# Reading a Nanobody Interface, Swap by Swap

The target is a glycosyltransferase family 9 (heptosyltransferase) protein from Flavobacterium, possibly one domain of it. The binder is a nanobody, numbered sequentially along the chain.

Target sequence: MLSIIGSSLDKTYPLDYMSKLIDFIAAKGDVNLLFNYMPQQNEAAKIIYDGCTEATKSKIYPTALGKNIREFIAIMDSCYLIIGNDGGAINMAKALEKPSFIVFSPWIDKKGWATFEDGINHISLHLQEFKPNLFRGKSAKIIKKETAEFYREFTPELIYPKLSTFLKTHLK

Starting nanobody sequence: EVQLVESGGGLVQTGDSLRLSCAASGSTSSIEMMAWFRQAPGKQRELVARVFSDGRTYYADFAKVRFTISRDTAKQTVYLQMSSLRPEDTAVYYCAVWFGLTRYWGQGTQVTVSS

In silico complex, binder last:
């Protein structure tokens, strides 16, 4: 399952970068890609889809929306793993013990998530782990105001190494 | 904030070429995607083409052969080169940009193709 869109702009990995991550995932094996998003996010989901290669598009299933929490749990339970933005899908992955790979927003403090991170089944990435100097002397309030600029620094190339290891571990 | 200014529309004849421009100003460093849309009278606005920050492009089926989208990242300007224009291409052409879930529209430029 792919949590492709966050709850707000300041929690959503750039749509063009998400397309690159999805192409990377699709290249790692014979997989089915379930897009998880809300109906009001359809235009943003289309942008991500349009940014993928034709080979990747053939593996995408864009309608994995549950009408309630029971349907969402059933859909998630049928998936091998979840990859994407921080949000409600993370809490479901924890409850279902599904392997999870999460890209945090630059302004979010991942301290609560870090207690579930084991480096194997539950992995999270934060831009500060790669580019700590960008955060020097800046409050969470300032970082939230400048989230879009911080996200542009969080390129797919920073994510690929840990994402590749996660996929190798869990896609077989 | 982002402001979008379209230009290059006008009245042309069937078979002519036309180049639309859209300049983005303001907080432009985080633009993820730029696009052209069009709206003919009495019809819904439809996607023409997209260009992503890394230069990847997407075209609607009607645009694949005759239209080319491009981007000048230094100027934060998107172009639509239209060739072999037909009367059915008559529409208001809108520039759009995306920052995640936030979208900005231009005011549009009229393209009219006479027979």
């Amino acid at each position: 399952m792919l949590s492709i869109i966050g709850s707000s702009l300041d929690k959503t990995y750039p749509l063009d970068y998400m397309s690159k991550l999805i192409d990377f995932i699709a290249a790692k094996g014979d997989v089915n890609l379930l897009f998880n998003y809300m109906p009001q996010q359809n235009e943003a989901a289309k942008i991500i889809y349009d940014g993928c290669t034709e080979a990747t598009k053939s593996k995408i299933y864009p309608t994995a929306l549950g009408k309630n929490i029971r349907e969402f749990i059933a859909i998630m339970d049928s998936c091998y793993l979840i990859i994407g933005n921080d949000g409600g899908a993370i809490n479901m992955a924890k409850a279902l013990e599904k392997p999870s790979f999460i890209v945090f927003s630059p302004w979010i403090d991942k301290k609560g998530w870090a207690t579930f991170e084991d480096g194997i089944n539950h992995i999270s990435l934060h831009l500060q782990e790669f580019k700590p100097n960008l955060f020097r002397g800046k409050s969470a309030k300032i970082i939230k105001k400048e989230t879009a600029e911080f996200y542009r620094e969080f390129t797919p190339e920073l994510i690929y190494p840990k994402l590749s290891t996660f996929l190798k571990t869990h896609l077989k | 904030e982002v402001q979008l200014v379209e230009s290059g529309g006008g009245l042309v004849q069937t078979g002519d070429s036309l180049r639309l421009s859209c300049a983005a100003s303001g907080s432009t460093s985080s633009i993820e995607m730029m696009a052209w849309f069009r709206q003919a009278p009495g019809k819904q606005r439809e996607l023409v083409a997209r260009v992503f920050s890394d230069g990847r492009t997407y075209y609607a089926d009607f645009a694949k052969v005759r239209f080319t989208i491009s981007r000048d990242t230094a100027k934060q300007t998107v172009y639509l080169q239209m060739s072999s224009l037909r009367p059915e291409d008559t529409a208001v052409y809108y520039c759009a940009v995306w920052f995640g879930l936030t979208r900005y529209w231009g005011q549009g430029t009229q393209v009219t193709v006479s027979s």

Every structure here is computed, and so is every change in binding, which a model estimates by scoring predicted interfaces. Nothing is measured, so whether any of these designs really binds is unknown.

The modelled site on the target mixes charge with small greasy patches. Acidic D16, E43 and D50 sit near basic K20 and R152, with I47 among them. In the starting nanobody, CDR2 does much of the work: R50 forms a salt bridge with the target's D50, D54 forms one with K20, and F52 packs on D16, I47, D50 and G51. From CDR1, E32 hydrogen-bonds to the backbone of L15 and M33 packs on I47. From CDR3, W98 packs on E43 and I47, while R103 forms a salt bridge with E43.

Each mutant below is compared with the parent sequence, meaning the best design up to that point.

## 1. S53→K

What happens when the small, polar S53 in CDR2 becomes a long, positively charged lysine?

The S53→K mutant is predicted to impair binding, so the parent sequence stays as it is. In the parent, S53 hydrogen-bonds to the target's D16 and R152. The model finds no placement of the mutant it trusts, so K53's contacts are unknown. One plausible reason is that lysine brings a positive charge close to R152, which is also positive.

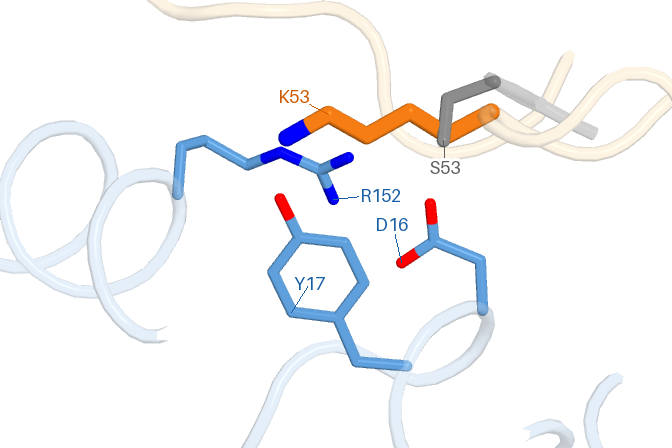
S53→K laid onto the earlier design's pose, with the old side chain in gray, the new one in orange and the target's D16, Y17 and R152 in blue. Dashes in these pictures mark polar contacts in a single prediction; only those that persist from model to model count as bonds in the text.

## 2. R50→E + S53→Q + D54→S

Can CDR2 take three swaps at once, R50→E, S53→Q and D54→S?

This triple mutant ranks lower, and none of its swaps is kept. The parent's R50 packs on the target's I47 and pairs with D50, S53 hydrogen-bonds to D16 and R152, and D54 pairs with K20. No reliable pose emerges to show what replaces them. R50→E probably hurts, since it sets a negative charge against the negative D50, but the three swaps come together and the blame cannot be divided.

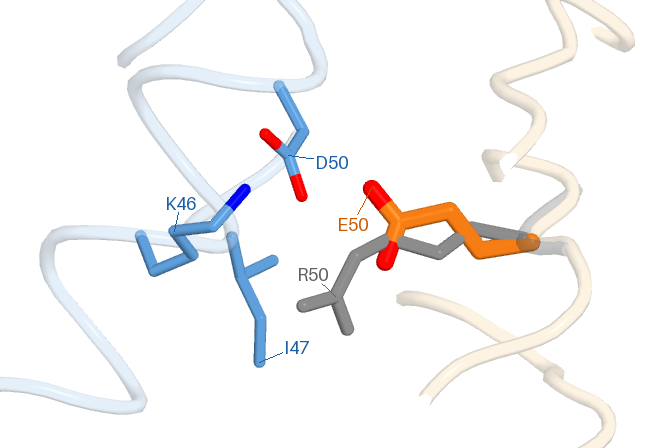
R50→E laid onto the earlier design's pose, with the target's K46, I47 and D50.

## 3. R56→S

Does R56, also in CDR2, need its length, or will a short serine do?

The predicted effect of R56→S is negative, and R56 remains. In the parent, its side chain hydrogen-bonds to the backbone of the target's D16 and G51 and packs on K20. The mutant's own pose is too uncertain to read. Serine is probably too short to span the same contacts.

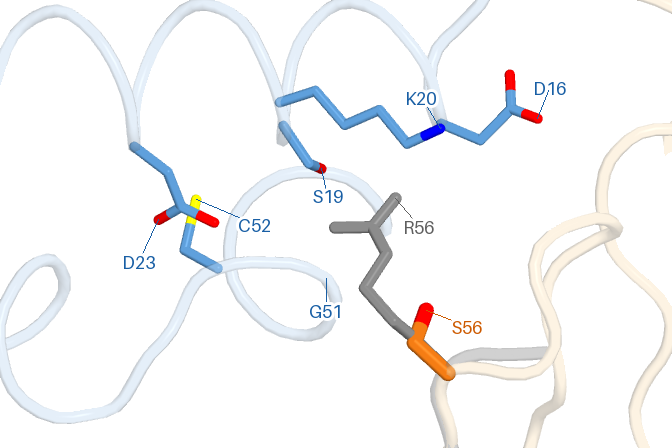
R56→S laid onto the earlier design's pose, with the target's D16, S19, K20, D23, G51 and C52.

## 4. G100→Q

What if G100 in CDR3, which has no side chain, becomes glutamine?

G100→Q is predicted to boost binding strongly, and it is carried into the parent sequence. G100 makes only a marginal contact with the target's L15, whereas Q100 packs on A148. Nearby, W98 gains packing on L15 and A44. The likely benefit is simple: glutamine offers a surface where glycine has almost none.

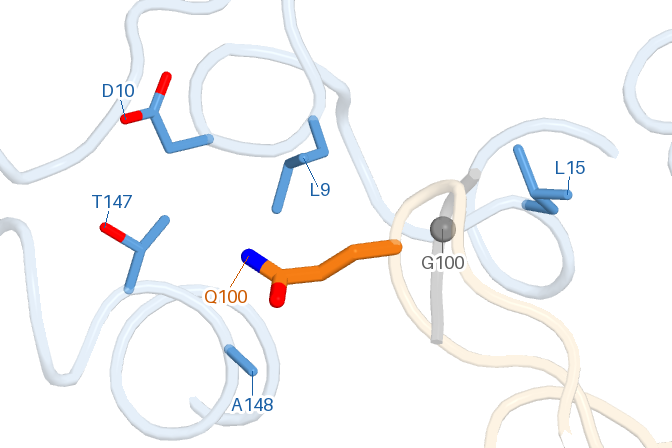
G100→Q, with the target's L9, D10, L15, T147 and A148.

## 5. E32→D + F52→Y + D54→I

How does the new parent respond to E32→D in CDR1 together with F52→Y and D54→I in CDR2?

Together, these swaps are predicted to diminish binding by a wide margin, and all three are dropped. The parent's E32 packs on the target's P14 and hydrogen-bonds to the backbone of L15, despite sitting near the like-charged D16. F52 packs on I47, D50 and G51, and D54 pairs with K20. The mutant's contacts cannot be read with confidence. Aspartate is shorter than glutamate and may not reach as well, but this test cannot separate that from the other two changes.

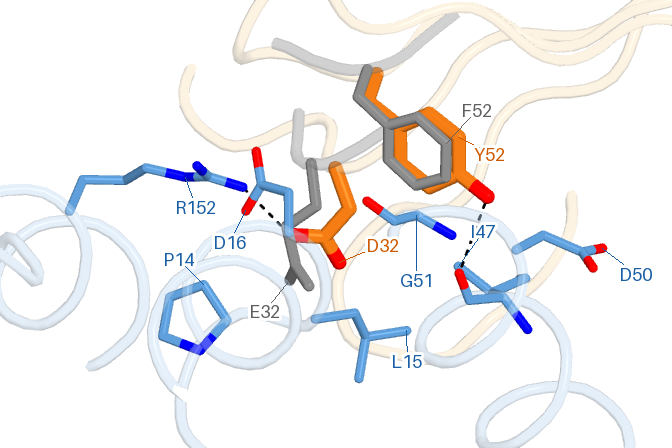
F52→Y and E32→D, with the target's P14, L15, D16, I47, D50, G51 and R152.

## 6. M33→V

Would a smaller greasy side chain suit position 33 in CDR1?

M33→V ranks higher than the parent sequence and becomes part of it. Both side chains pack on the target's I47, so the partner stays the same while the side chain shrinks. Valine may simply fit this spot better, though the contacts do not show why.

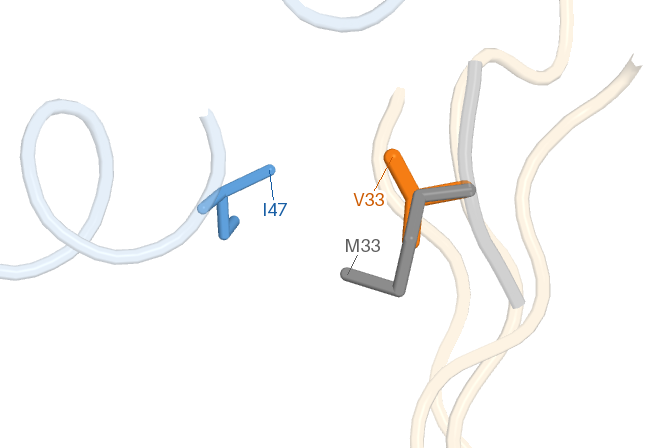
M33→V, with the target's I47.

## 7. F52→Y

What does tyrosine's extra hydroxyl do at position 52 in CDR2?

Very little overall: F52→Y is predicted to leave binding about level, and the parent keeps F52. Y52 still packs on the target's D16, I47, D50 and G51, and its side chain adds hydrogen bonds to the backbone of I47 and G51. R56 also gains a salt bridge with D23, while R50 loses its packing on D50. The aromatic ring is preserved, which may be why the swap is tolerated.

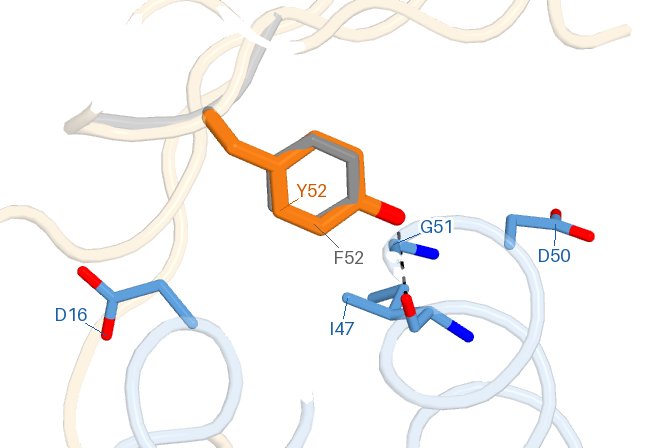
F52→Y, with the target's D16, I47, D50 and G51.

## 8. R50→Q

Can a neutral, polar glutamine stand in for R50 in CDR2?

The R50→Q mutant ranks far lower, so arginine stays. R50 packs on the target's I47 and D50 and forms a salt bridge with D50; the mutant yields no dependable pose for comparison. Glutamine is polar but carries no charge, so the likely loss is the pairing with D50.

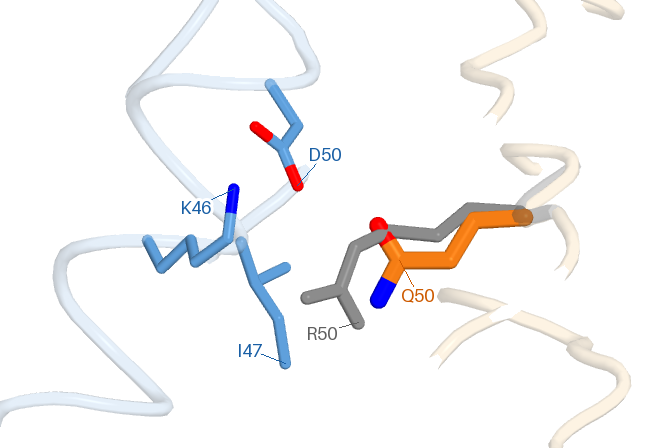
R50→Q laid onto the earlier design's pose, with the target's K46, I47 and D50.

## 9. D54→I

What if D54, at the CDR2 position facing K20, becomes greasy isoleucine with nothing else changed?

D54→I on its own is predicted to impair binding severely, and it is not adopted. The contacts do not explain this. D54 makes only slight contact with the target's K20 in this parent, while I54 packs on D16, Y17 and K20. S53 gains a hydrogen bond to R152 and R56 a salt bridge with D23, against the loss of R56's hydrogen bond to the backbone of D16.

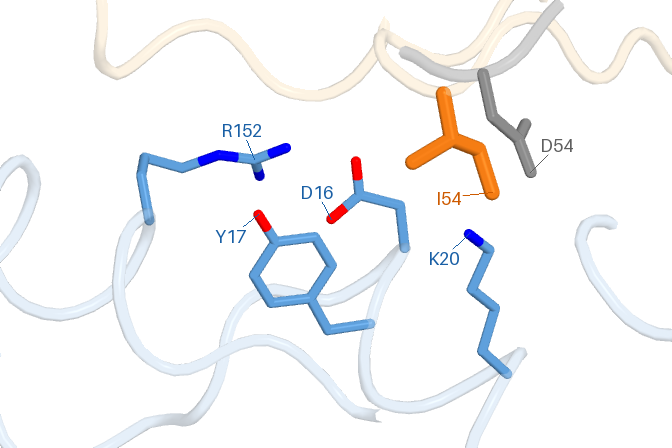
D54→I, with the target's D16, Y17, K20 and R152.

## 10. Y58→R

Could an arginine at position 58 in CDR2 improve on tyrosine?

The predicted effect of Y58→R is strongly negative, and Y58 stays. Y58 packs on the target's D50. An arginine might be expected to like that acidic neighbor, yet the model gives no confident pose for it. Losing the aromatic surface is a reasonable suspect.

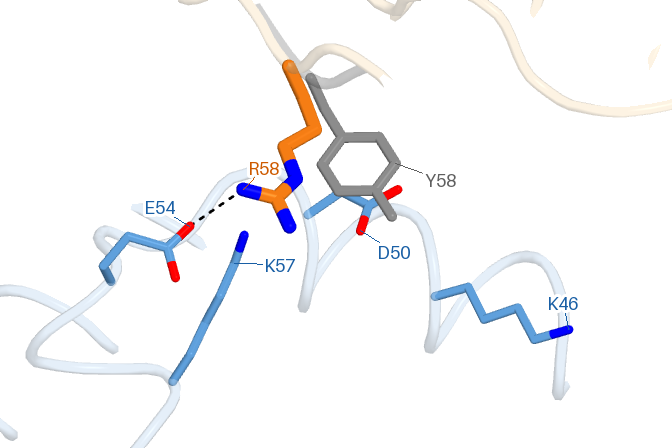
Y58→R, with the target's K46, D50, E54 and K57.

## 11. D54→R

What does reversing the charge at position 54 in CDR2 do?

D54→R is predicted to diminish binding greatly, so the parent is unchanged. R54 packs on the target's Y17 and forms a salt bridge with E157, but it also sits close to K20, positive against positive. R56 now crowds K20 too, although it pairs with D23, and S53 gains a hydrogen bond to R152. R56's bond to the backbone of D16 disappears, as does L101's packing on I5. The repulsion around K20 probably outweighs the gains.

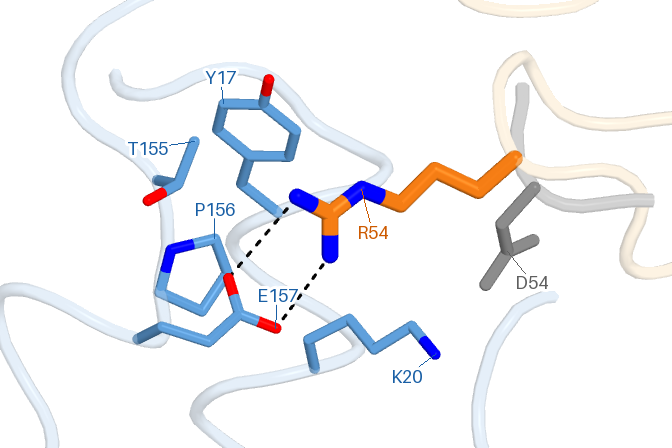
D54→R, with the target's Y17, K20, T155, P156 and E157.

## 12. F99→N

How much does the large aromatic F99 in CDR3 matter, if asparagine takes its place?

Not much, it seems: F99→N ranks about even with the parent sequence, which keeps F99. F99 packs on the target's A148, while N99 hardly meets it. S53 gains a hydrogen bond to R152. The aromatic packing at 99 may therefore contribute little.

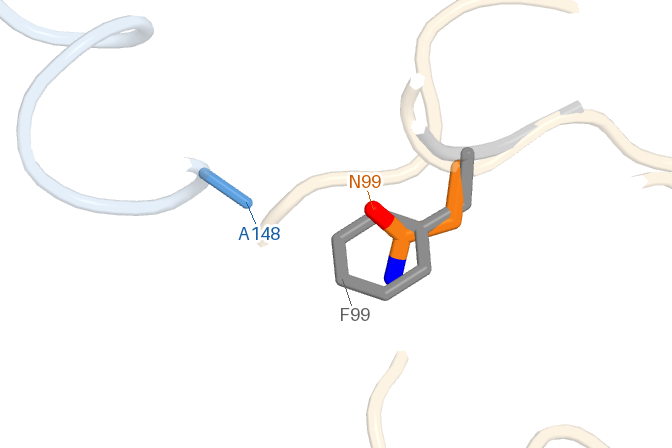
F99→N, with the target's A148.

## 13. S30→P

Will CDR1 accept a proline at position 30?

S30→P is predicted to impair binding, and S30 is retained. S30 packs on the target's A148, but P30 has only a glancing contact with R152. Elsewhere, E32 loses its hydrogen bond to the backbone of L15 and L101 its packing on I5, while S53 gains a hydrogen bond to R152. The losses probably outweigh that single gain.

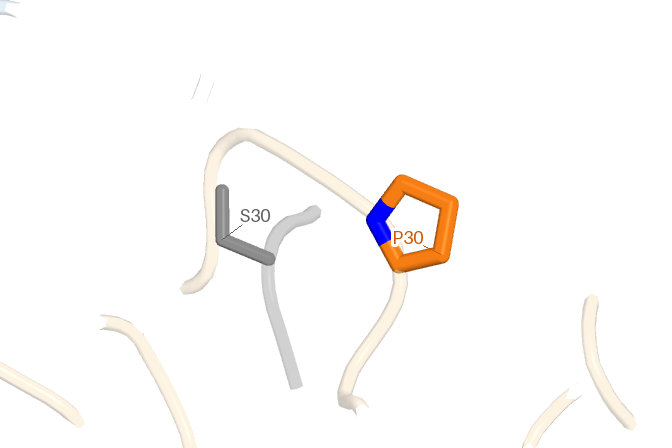
S30→P, with the old binder laid onto the new pose; no target residue is close enough to be drawn.

## 14. F52→Y + D54→I + F99→I

What if F52→Y and D54→I in CDR2 are joined by F99→I in CDR3?

This triple mutant is predicted to improve binding, and all three swaps enter the parent sequence. Y52 packs on the target's D16, I47 and G51 and hydrogen-bonds to the backbone of I47 and G51. I54 packs on D16, Y17 and K20, and its own backbone hydrogen-bonds to D16. R56 gains a salt bridge with D23 but loses its bond to the backbone of D16; S53 loses its bond to D16, R50 its packing on D50, and I99 hardly meets A148. Alone, F52→Y is neutral and D54→I harmful, while F99→I is untested alone. The gain belongs to the combination, and the contacts do not fully explain it.

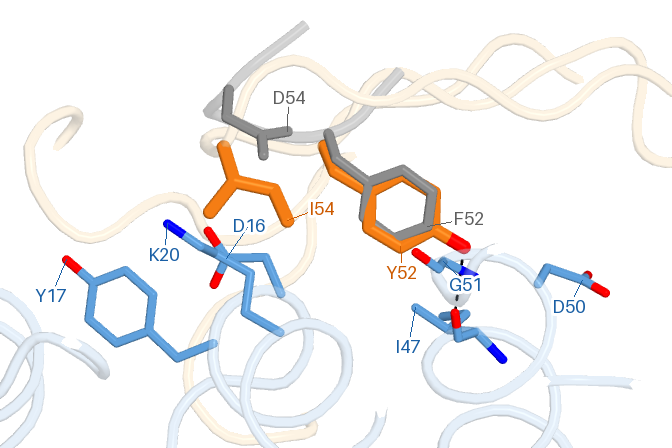
F52→Y and D54→I, with the target's D16, Y17, K20, I47, D50 and G51.

## 15. R56→Y

Can a large aromatic side chain replace R56 in CDR2?

R56→Y ranks far lower, and the arginine stays. In this parent, R56 forms a salt bridge with the target's D23 and hydrogen-bonds to the backbone of G51. No trustworthy pose shows what Y56 does instead. Tyrosine has size but no positive charge to pair with D23, which likely explains the drop.

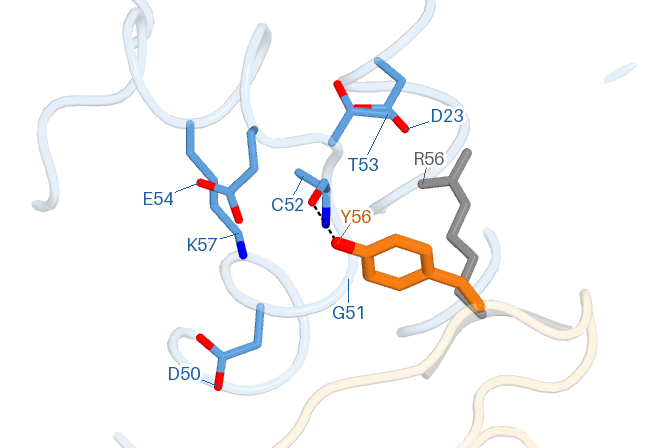
R56→Y, with the target's D23, D50, G51, C52, T53, E54 and K57.

## The best design and what the target wants

The best design is the parent sequence left by the triple swap at 52, 54 and 99. It carries M33→V, F52→Y, D54→I, F99→I and G100→Q, and is predicted to bind far better than the starting nanobody.

Final nanobody sequence: EVQLVESGGGLVQTGDSLRLSCAASGSTSSIEVMAWFRQAPGKQRELVARVYSIGRTYYADFAKVRFTISRDTAKQTVYLQMSSLRPEDTAVYYCAVWIQLTRYWGQGTQVTVSS

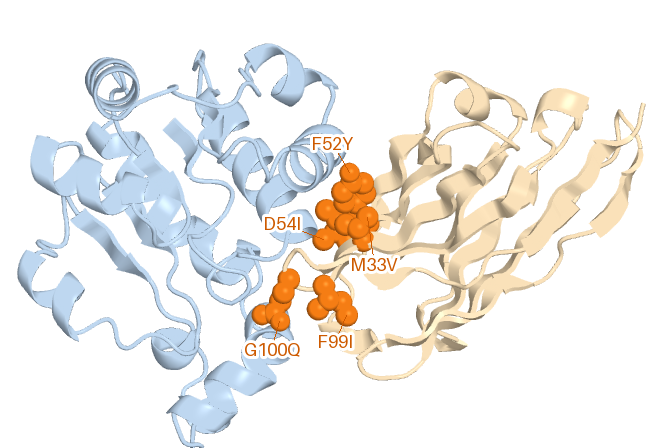
The whole final complex, with the target in pale blue, the binder in pale orange and the side chains that differ from the start as orange spheres.

The predictions favor a binder that answers this target's acidic patches with positive charge. At position 50, arginine pairs with the target's D50, and neutral glutamine is a poor substitute. At 56, a long, positive side chain looks best: neither short serine nor uncharged tyrosine replaces arginine.

Around I47, the predictions favor compact, greasy valine at 33 and an aromatic at 52, where phenylalanine and tyrosine rank alike when swapped alone. Tyrosine also looks worth keeping at 58, though only arginine is tried against it. At 100, glutamine is clearly preferred to glycine, probably because it adds a surface that can pack.

Position 54 depends on its surroundings. Isoleucine fails alone but belongs to a successful combination, while arginine, close to K20, is best avoided. Lysine at 53, near R152, and proline at 30 are also disfavored. Position 99 seems tolerant, since losing its aromatic ring costs little. E32 is changed only alongside other swaps, so its importance stays open, and W98, L101 and R103 make contacts in the final model but are never tested directly.